# A helical minibinder against a bacterial MIP18 family-like protein

The starting design was a 91-residue minibinder, set against a loop-rich surface of a bacterial MIP18 family-like domain-containing protein mainly through its fourth helix. The structures here were modeled rather than measured, so each effect on binding is a prediction.

Target sequence, possibly one domain of the protein: MSTIPTADTATATTAATESGPRPEEMVEALKDVFDPELGYNIVDLGLVYEVEINDDNALITMTLTTPGCPASDMIQGGVRQRLLDMDGIRNVDINLVWDPRWTAQAMSPEAKEYFGIRPDP

Starting binder: SNERLRYSFEMVLNAMEDYKAELPPGSREARIAEDAYDDFERLYVDTVFNGESLKKAERKLKRLIRKFEKKLDDNVIFFLNFMLKKIRAAQ

This is the structural model for those sequences.
């Protein structure tokens, strides 16, 4: 039986929906991107505020630990490279923001333990 | 020579200056931050410029962190602990 897509249903359409990643998959991929000065991935550091995908265009809203971070270009380059390696992404825009200001409390529990940060009460 | 740690020390000093700049002048928090900055700057000078050993720098930094860990912003404590890891790794 042919499963050629039609207006209503297509079992093959489920496979075709895998052409673009979901935001959750993009966040997981960004764990491969490291702050080279801190030696820890940017997701667990809490630097990624929002990830969006529209068709094949990714928009990453993120920050850095300080405004003068010398690793800025390397981190942004790493984000672009990692996401462009994913099927279904052709463009990556980075919206570098400073509000809300990053704090150490934005780190994951694992990163907090690694860096010796006490969780907020 | 401990000069290879100079950049890391200066990064921490800059983060502490950024924190201090956000505090109301004369506040309790500003006085605590200034005290911590002065202690850390002395450690920086002693380690990078005055030849103090990394073993001694580690002990002094641990004492500094303990002194201020419940009094300072978490970002400052993050950078101080980062510096401690750098000192340990350089030994």
């Amino acid at each position: 039986m042919s499963t050629i897509p039609t207006a209503d249903t297509a079992t093959a359409t489920t496979a075709a929906t895998e052409s673009g990643p979901r935001p959750e998959e993009m966040v997981e991929a960004l764990k491969d991107v490291f702050d080279p000065e801190l030696g820890y991935n940017i997701v667990d550091l809490g630097l990624v505020y929002e990830v969006e995908i529209n068709d094949d265009n990714a928009l990453i809203t993120m920050t850095l630990t300080t405004p003068g971070c010398p690793a800025s270009d390397m981190i942004q380059g790493g984000v672009r490279q990692r996401l462009l390696d994913m099927d279904g992404i052709r463009n990556v825009d980075i919206n570098l923001v400073w509000d809300p200001r990053w704090t150490a409390q934005a780190m994951s529990p694992e990163a907090k333990e690694y860096f010796g940060i006490r969780p907020d009460p | 020579s401990n000069e290879r740690l100079r950049y890391s020390f200066e990064m921490v000093l800059n983060a502490m200056e950024d924190y201090k700049a956000e505090l109301p002048p004369g506040s309790r928090e500003a006085r605590i931050a200034e005290d911590a900055y002065d202690d850390f700057e002395r450690l920086y000078v002693d380690t990078v410029f005055n030849g103090e050993s990394l073993k001694k720098a580690e002990r002094k930094l641990k004492r500094l962190i303990r002194k201020f860990e419940k009094k300072l912003d978490d970002n400052v404590i993050f950078f101080l602990n980062f510096m401690l890891k750098k000192i340990r790794a350089a030994q």

On binder helix 4, Phe78 sat among the target's Leu38, Trp102, Ala104, Met107, Phe115 and Ile117. The binder's Phe79, Phe82 and Lys85 continued the packing, while its Asp74 and Asn75 supplied hydrogen bonds. From helix 1, Glu22 formed a salt bridge with the target's Arg101.

Each trial edited the binder and was compared with the parent sequence, the best design up to that point. Edits were carried forward only if predicted binding improved.

## The contact face of helix 4

In trial 1, our model estimated that Asp74Phe left binding about the same. The aspartate had hydrogen-bonded to the target's Gln105 while lying near the like-charged target Asp120. Phenylalanine removed both the bonding group and the charge, so loss and relief may have canceled, though the variant could not be placed reliably.

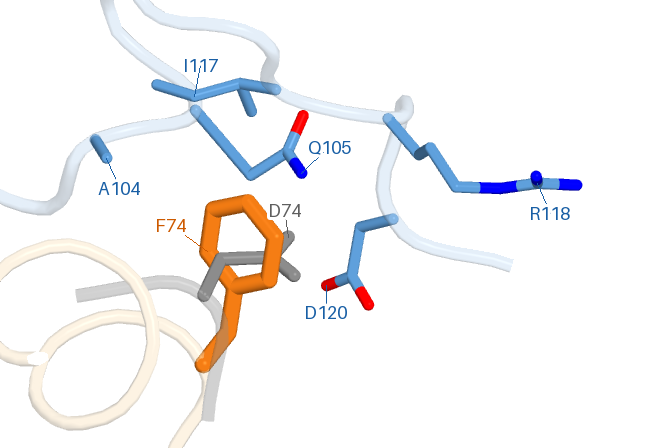
Asp74Phe near the target's Gln105, Ile117 and Asp120, with the old side chain gray, the new one orange and target residues blue. Only one of the repeated predictions is pictured each time, with dashes for its possible hydrogen bonds; only those that persist from model to model count as bonds in the text.

With Phe78Leu included, the trial 2 binder was predicted to underperform the parent sequence. The ring had lain in the target's hydrophobic patch around Trp102 and Phe115. The new pose was uncertain, but a smaller, branched side chain probably filled that space less well.

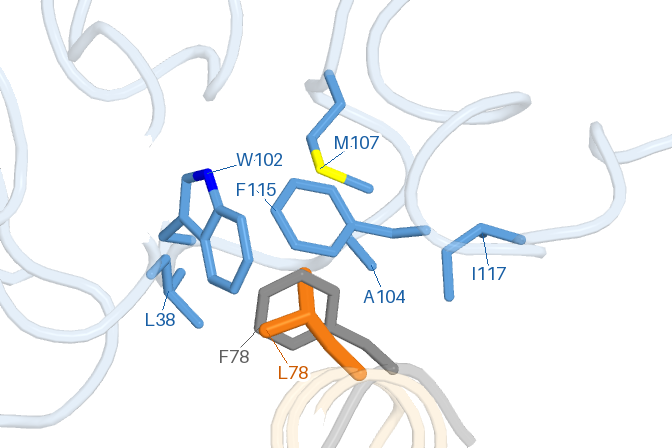
Phe78Leu among the target's Leu38, Trp102, Met107 and Phe115.

Per the model, binding after Phe82Lys in trial 3 moved downward. Phenylalanine had rested against the target's Glu37 and Leu38. Lysine might in principle pair with the glutamate, but no dependable pose emerged, and I suspect that covering the leucine with a nonpolar group mattered more.

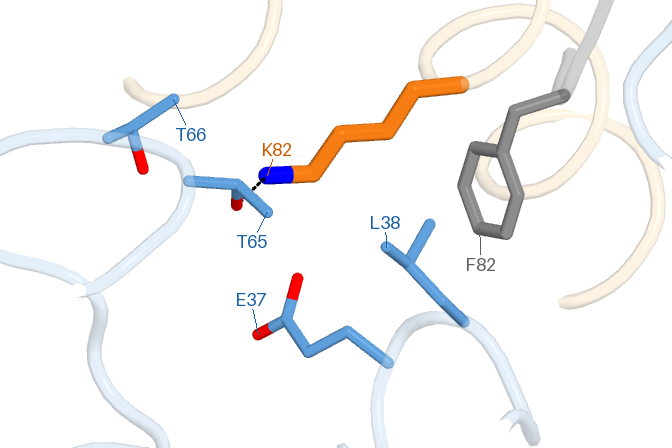
Phe82Lys beside the target's Glu37 and Leu38.

Variant Phe78Tyr, in trial 4, behaved as a weaker binder in the prediction. It kept the ring and added only a hydroxyl. Its contacts were unresolved, but that group may have been crowded, or left without a partner, among the target's nonpolar side chains.

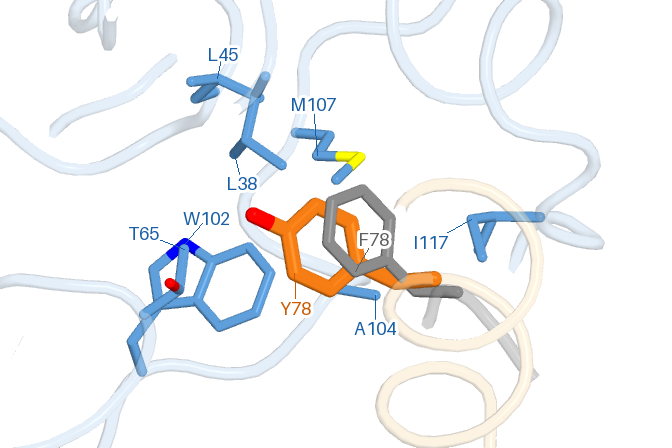
Phe78Tyr near the target's Leu38, Leu45, Trp102 and Met107.

For Phe79Gln in trial 5, the computed call was that binding went down. Phenylalanine had packed against the target's Thr66, and glutamine gave no trustworthy placement. A flexible amide was plausibly a poor substitute for a broad, flat ring against that loop.

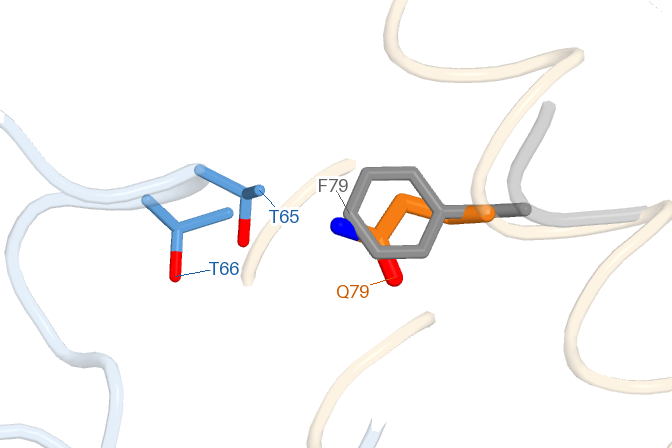
Phe79Gln beside the target's Thr65 and Thr66.

In trial 6, the model estimated that Asp74His made little difference to binding. Histidine dropped the negative charge near the target's Asp120 and can still hydrogen-bond, although the pose was too uncertain to show whether it reached the target's Gln105. Together with the phenylalanine result, this suggested a tolerant position.

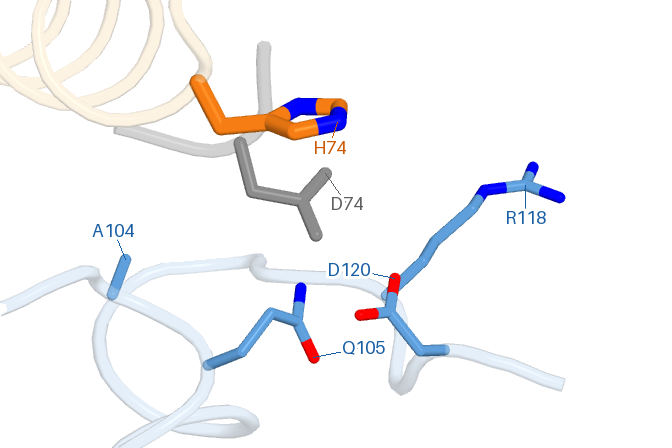
Asp74His near the target's Gln105, Arg118 and Asp120.

Carrying Tyr7Phe/Phe79Leu/Phe82Gly, the trial 7 binder was expected to fall short of the parent sequence. Its Tyr7 had made no consistent contact, whereas the two phenylalanines had covered the target's Thr66, Glu37 and Leu38. Lost packing and a helix loosened by glycine were both plausible causes, but the edits came together and the pose was unresolved.

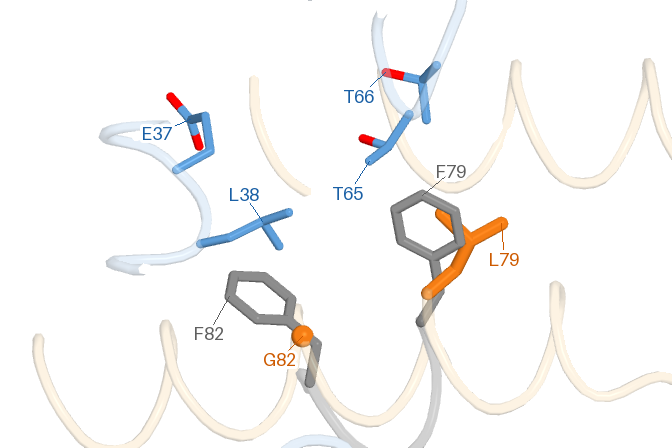
Phe79Leu and Phe82Gly near the target's Glu37, Leu38 and Thr66.

Predicted binding after Phe78Ile, in trial 8, shifted downward, and the complex could not be modeled with certainty. Like leucine, isoleucine offered grease without a flat ring. The target's patch seemed to select for shape as well as hydrophobicity.

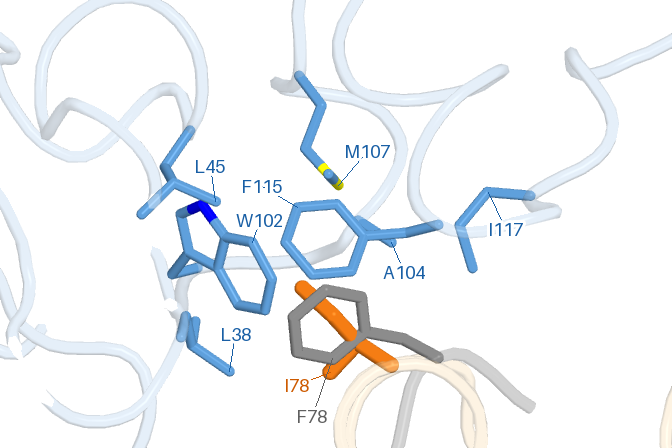
Phe78Ile among the target's Leu38, Trp102, Phe115 and Ile117.

## Binder Asn75 and its helix 4 neighbors

In trial 9, variant Asn75Gln/Ile77Leu/Phe82Leu was modeled as roughly equivalent to the parent sequence. The binder's Asn75 had hydrogen-bonded to the backbone of target Trp102 and Ala104, and its Ile77 had made no regular contact. Keeping an amide at 75 and nonpolar groups at 77 and 82 may have sufficed, but no firm pose was available to check.

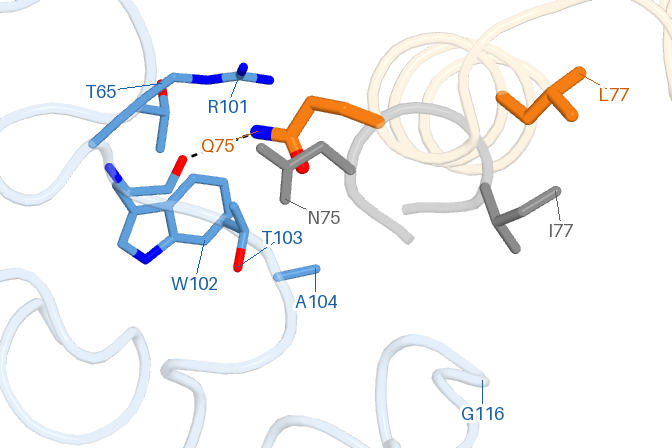
Asn75Gln and Ile77Leu near the target's Trp102, Thr103, Ala104 and Gly116.

The call for Asp74His/Asn75Tyr/Asn81Trp in trial 10 was a drop in predicted binding. The binder's Asn81 had only grazed the target's Phe115 and Gly116. Since Asp74His alone had been neutral, suspicion fell on the two bulky rings that replaced asparagines, or on the combination. The variant's contacts remained undetermined.

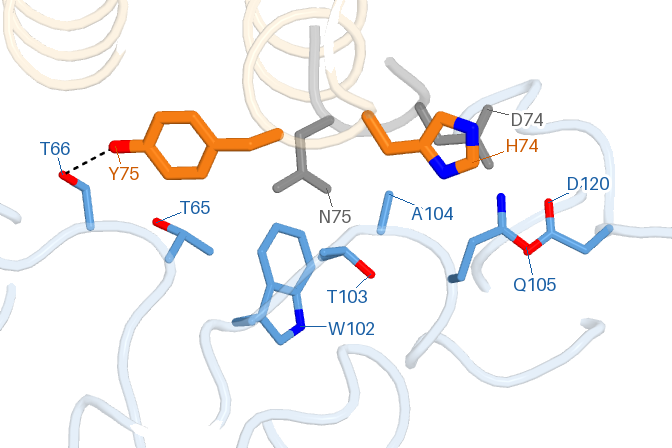
Asn75Tyr and Asp74His near the target's Trp102, Ala104, Gln105 and Asp120.

Our model estimated that Asn75Phe, in trial 11, left binding essentially unchanged. Phenylalanine cannot make the asparagine's hydrogen bonds to the target backbone, so those were apparently dispensable here. Packing against the target's Trp102 and Thr103 might have compensated, but the pose was too doubtful to tell.

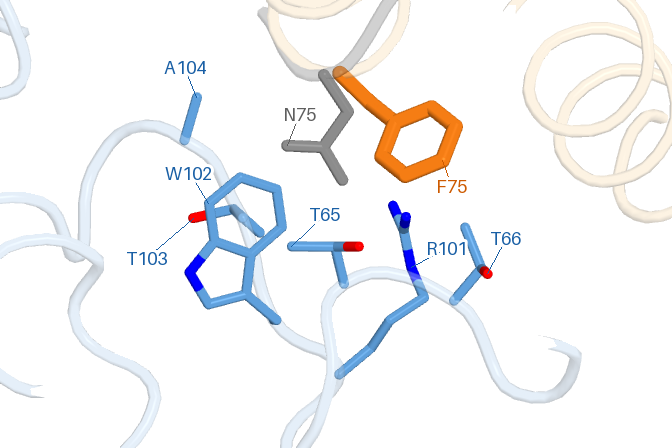
Asn75Phe beside the target's Trp102, Thr103 and Ala104.

With Glu22Ile/Phe78His/Asn81Tyr in place, the trial 12 binder was predicted to trail the parent sequence. These edits removed the acid that had paired with the target's Arg101, made the ring at 78 smaller and polar, and enlarged residue 81. A loss fitted the earlier results at 78, but no edit was isolated and the binder found no secure placement.

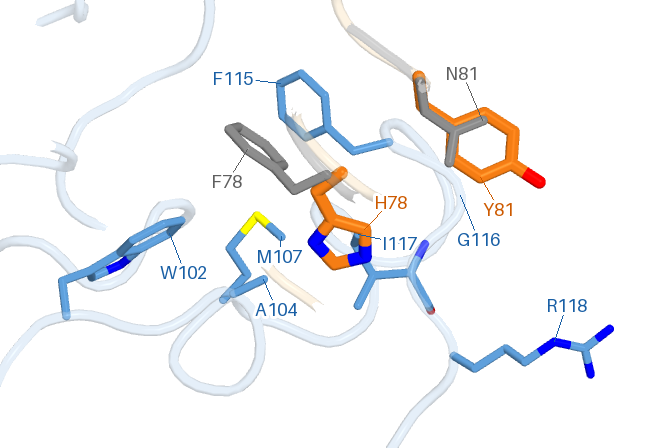
Phe78His and Asn81Tyr, with the variant laid onto the earlier design's pose, near the target's Trp102, Phe115 and Gly116.

## Against the target's Glu37 and Leu38

Per the model, binding after Phe82Trp in trial 13 moved neither up nor down appreciably. Tryptophan kept the packing on the target's Glu37 and Leu38, reached its Phe115, and hydrogen-bonded to the Glu37 backbone. Elsewhere, the binder's Asp73 gained a salt bridge to target Arg101. The contacts did not explain why these additions brought no benefit.

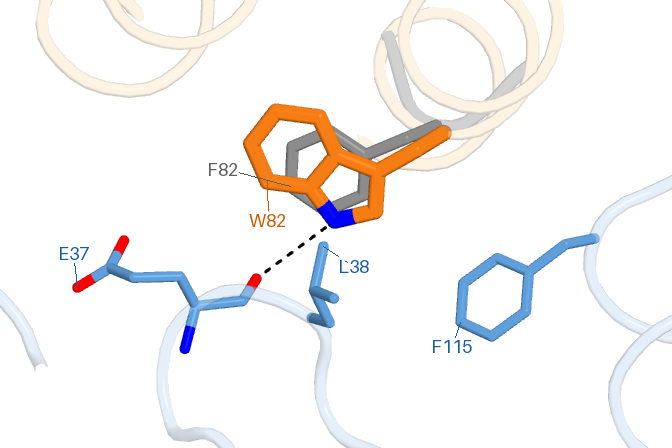
Phe82Trp beside the target's Glu37, Leu38 and Phe115.

In trial 14, variant Phe82Leu behaved much like the parent sequence in the model. Leucine lost touch with the target's Glu37 but still packed on its Leu38. I inferred that nonpolar cover for Leu38 was the useful job here, and that it did not require a ring.

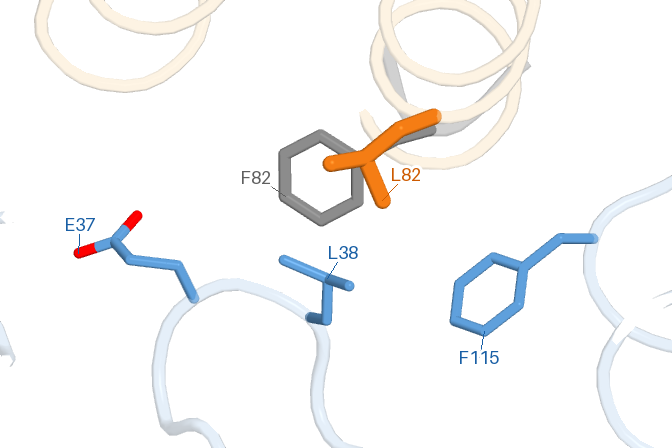
Phe82Leu near the target's Glu37, Leu38 and Phe115.

## Helix 1 alongside helix 4

For Tyr19Phe in trial 15, the computed call was that binding went up, and this variant became the parent sequence. The tyrosine on helix 1 had made no lasting contact, whereas phenylalanine packed on the target's Thr66 and Arg101. Shedding the hydroxyl probably made the ring easier to bury there.

The neighboring contacts shifted too. The binder's Asp73 replaced its Glu22 as the partner of target Arg101, its Phe82 traded target Glu37 for Phe115, and its Asn75 no longer packed on target Thr103.

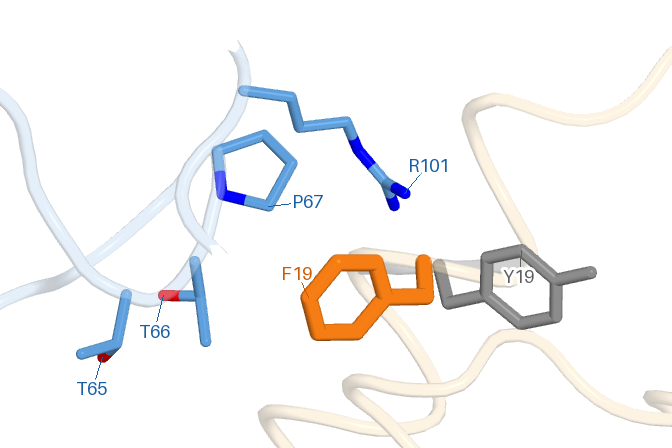
Tyr19Phe, with the old binder laid onto the new pose, near the target's Thr66, Pro67 and Arg101.

In trial 16, the model estimated that Met11Tyr/Phe78Tyr/Lys85Phe diminished binding sharply. In the parent sequence, Met11 had packed on the target's Glu37, and Lys85 had lain against the target's Tyr114 and hydrogen-bonded to its backbone. Phe78Tyr had already been unfavorable alone, and losing the lysine's amine may have added to the cost, but no reliable pose showed how.

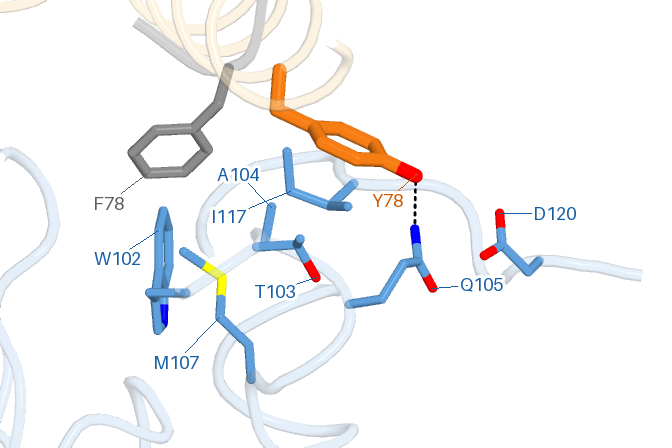
Phe78Tyr near the target's Trp102, Ala104, Met107 and Ile117.

With Phe19His included, the trial 17 binder was expected to do worse than the parent sequence. The packing on the target's Thr66 and Arg101 disappeared, and histidine held no persistent contact. As tyrosine had also failed to engage, this spot appeared to prefer a ring without polar atoms.

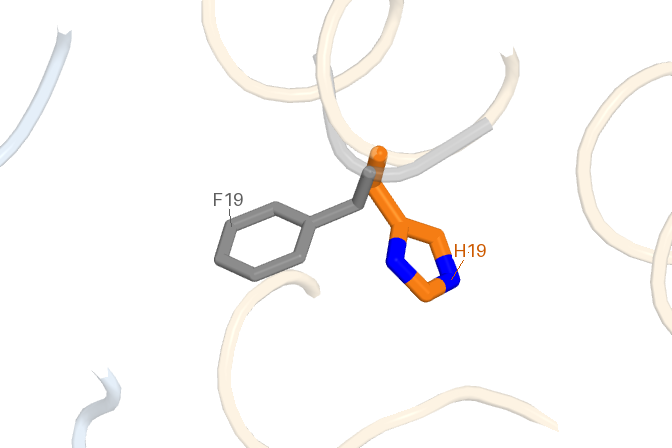
Phe19His, with the old binder laid onto the new pose and no target residue close enough to draw.

Modeled binding after Met11Ile/Val12Ile/Phe82Ile, in trial 18, moved steeply downward. The binder's Met11 had touched target Glu37, its Val12 had no stable target contact, and its Phe82 had packed on target Leu38 and Phe115. Isoleucine branches close to the backbone and may have fitted these helical positions badly, though the pose was unresolved and no single edit could be blamed.

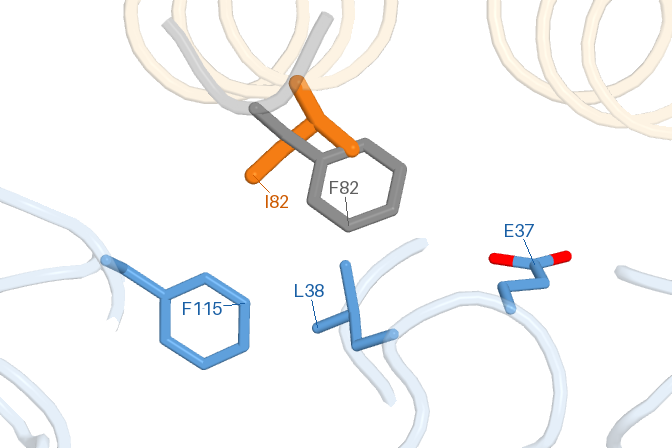
Phe82Ile beside the target's Glu37, Leu38 and Phe115.

In trial 19, variant Ser8Asp/Ile77Leu/Phe82Leu behaved as a much stronger binder in the prediction, and all three edits were kept. The binder's Leu77 packed on target Ile117, where isoleucine had made no steady contact, and its Leu82 held target Leu38 while releasing Phe115. Its Asp8, replacing a serine that had not engaged, sat near the like-charged target Glu37, which hardly explained a gain.

Meanwhile, the binder's Phe19 moved from target Thr66 to Trp102, its Glu22 took Arg101 back from Asp73, and its Asp74 regained the hydrogen bond to target Gln105. Its Asn75 lost the bond to the target's Trp102 backbone. The new packing at 77 was an attractive explanation, but both leucines had been present in the neutral trial 9, so the credit belonged to the combination on this parent sequence.

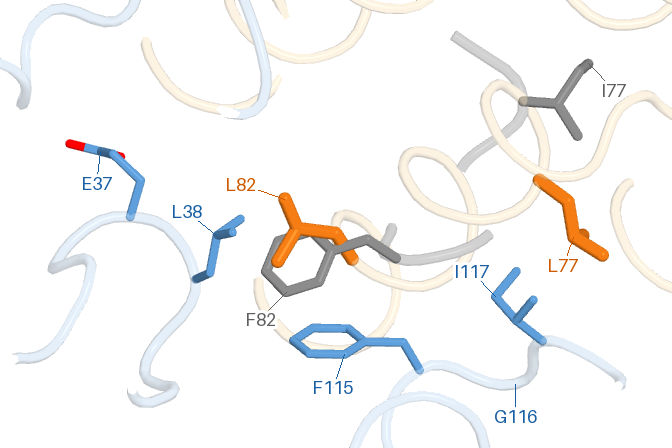
Phe82Leu and Ile77Leu near the target's Leu38, Phe115 and Ile117.

## The whole complex

The best design carried Ser8Asp/Tyr19Phe/Ile77Leu/Phe82Leu. It was predicted to bind far better than the starting design, with a confidently modeled interface.

Final binder: SNERLRYDFEMVLNAMEDFKAELPPGSREARIAEDAYDDFERLYVDTVFNGESLKKAERKLKRLIRKFEKKLDDNVLFFLNLMLKKIRAAQ

Along helix 4, Asn81 hydrogen-bonded to the backbone of the target's Phe115 and Gly116, and Lys85 to that of its Tyr114. The target's Glu37 received a hydrogen bond from binder Tyr7 and a salt bridge from binder Lys86.

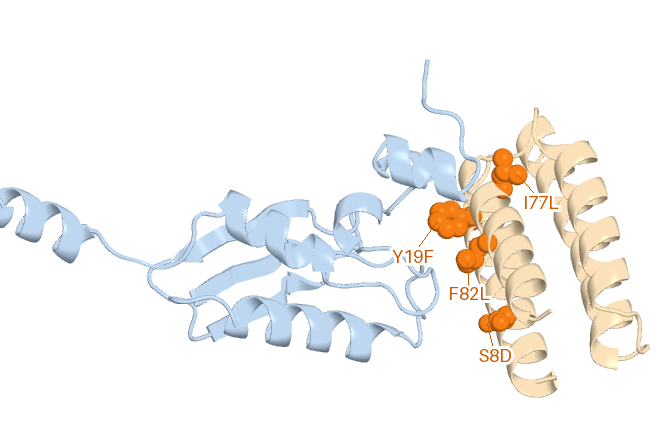
The final complex, with the target pale blue, the binder pale orange and side chains that differ from the start as orange spheres.

## What this target wants

The predictions favored phenylalanine at binder position 78, in the patch formed by the target's Leu38, Trp102, Met107, Phe115 and Ile117. They also favored phenylalanine at 19, against target Arg101 and Trp102, and at 79, against target Thr66. Position 82 accepted leucine, phenylalanine or tryptophan over target Leu38, and leucine at 77 reached target Ile117 in the best combination.

Around this core, the best model used an acid at binder position 22 and hydrogen-bonding side chains at 7, 81, 85 and 86, although none was tested alone. Binder positions 74 and 75 were more forgiving.

The predictions argued against aliphatic side chains or tyrosine at 78, polar rings at 19, glutamine at 79 and lysine at 82. Glycine or isoleucine at 82 and large rings at 81 appeared only in unfavorable combinations, so they warrant caution on weaker evidence.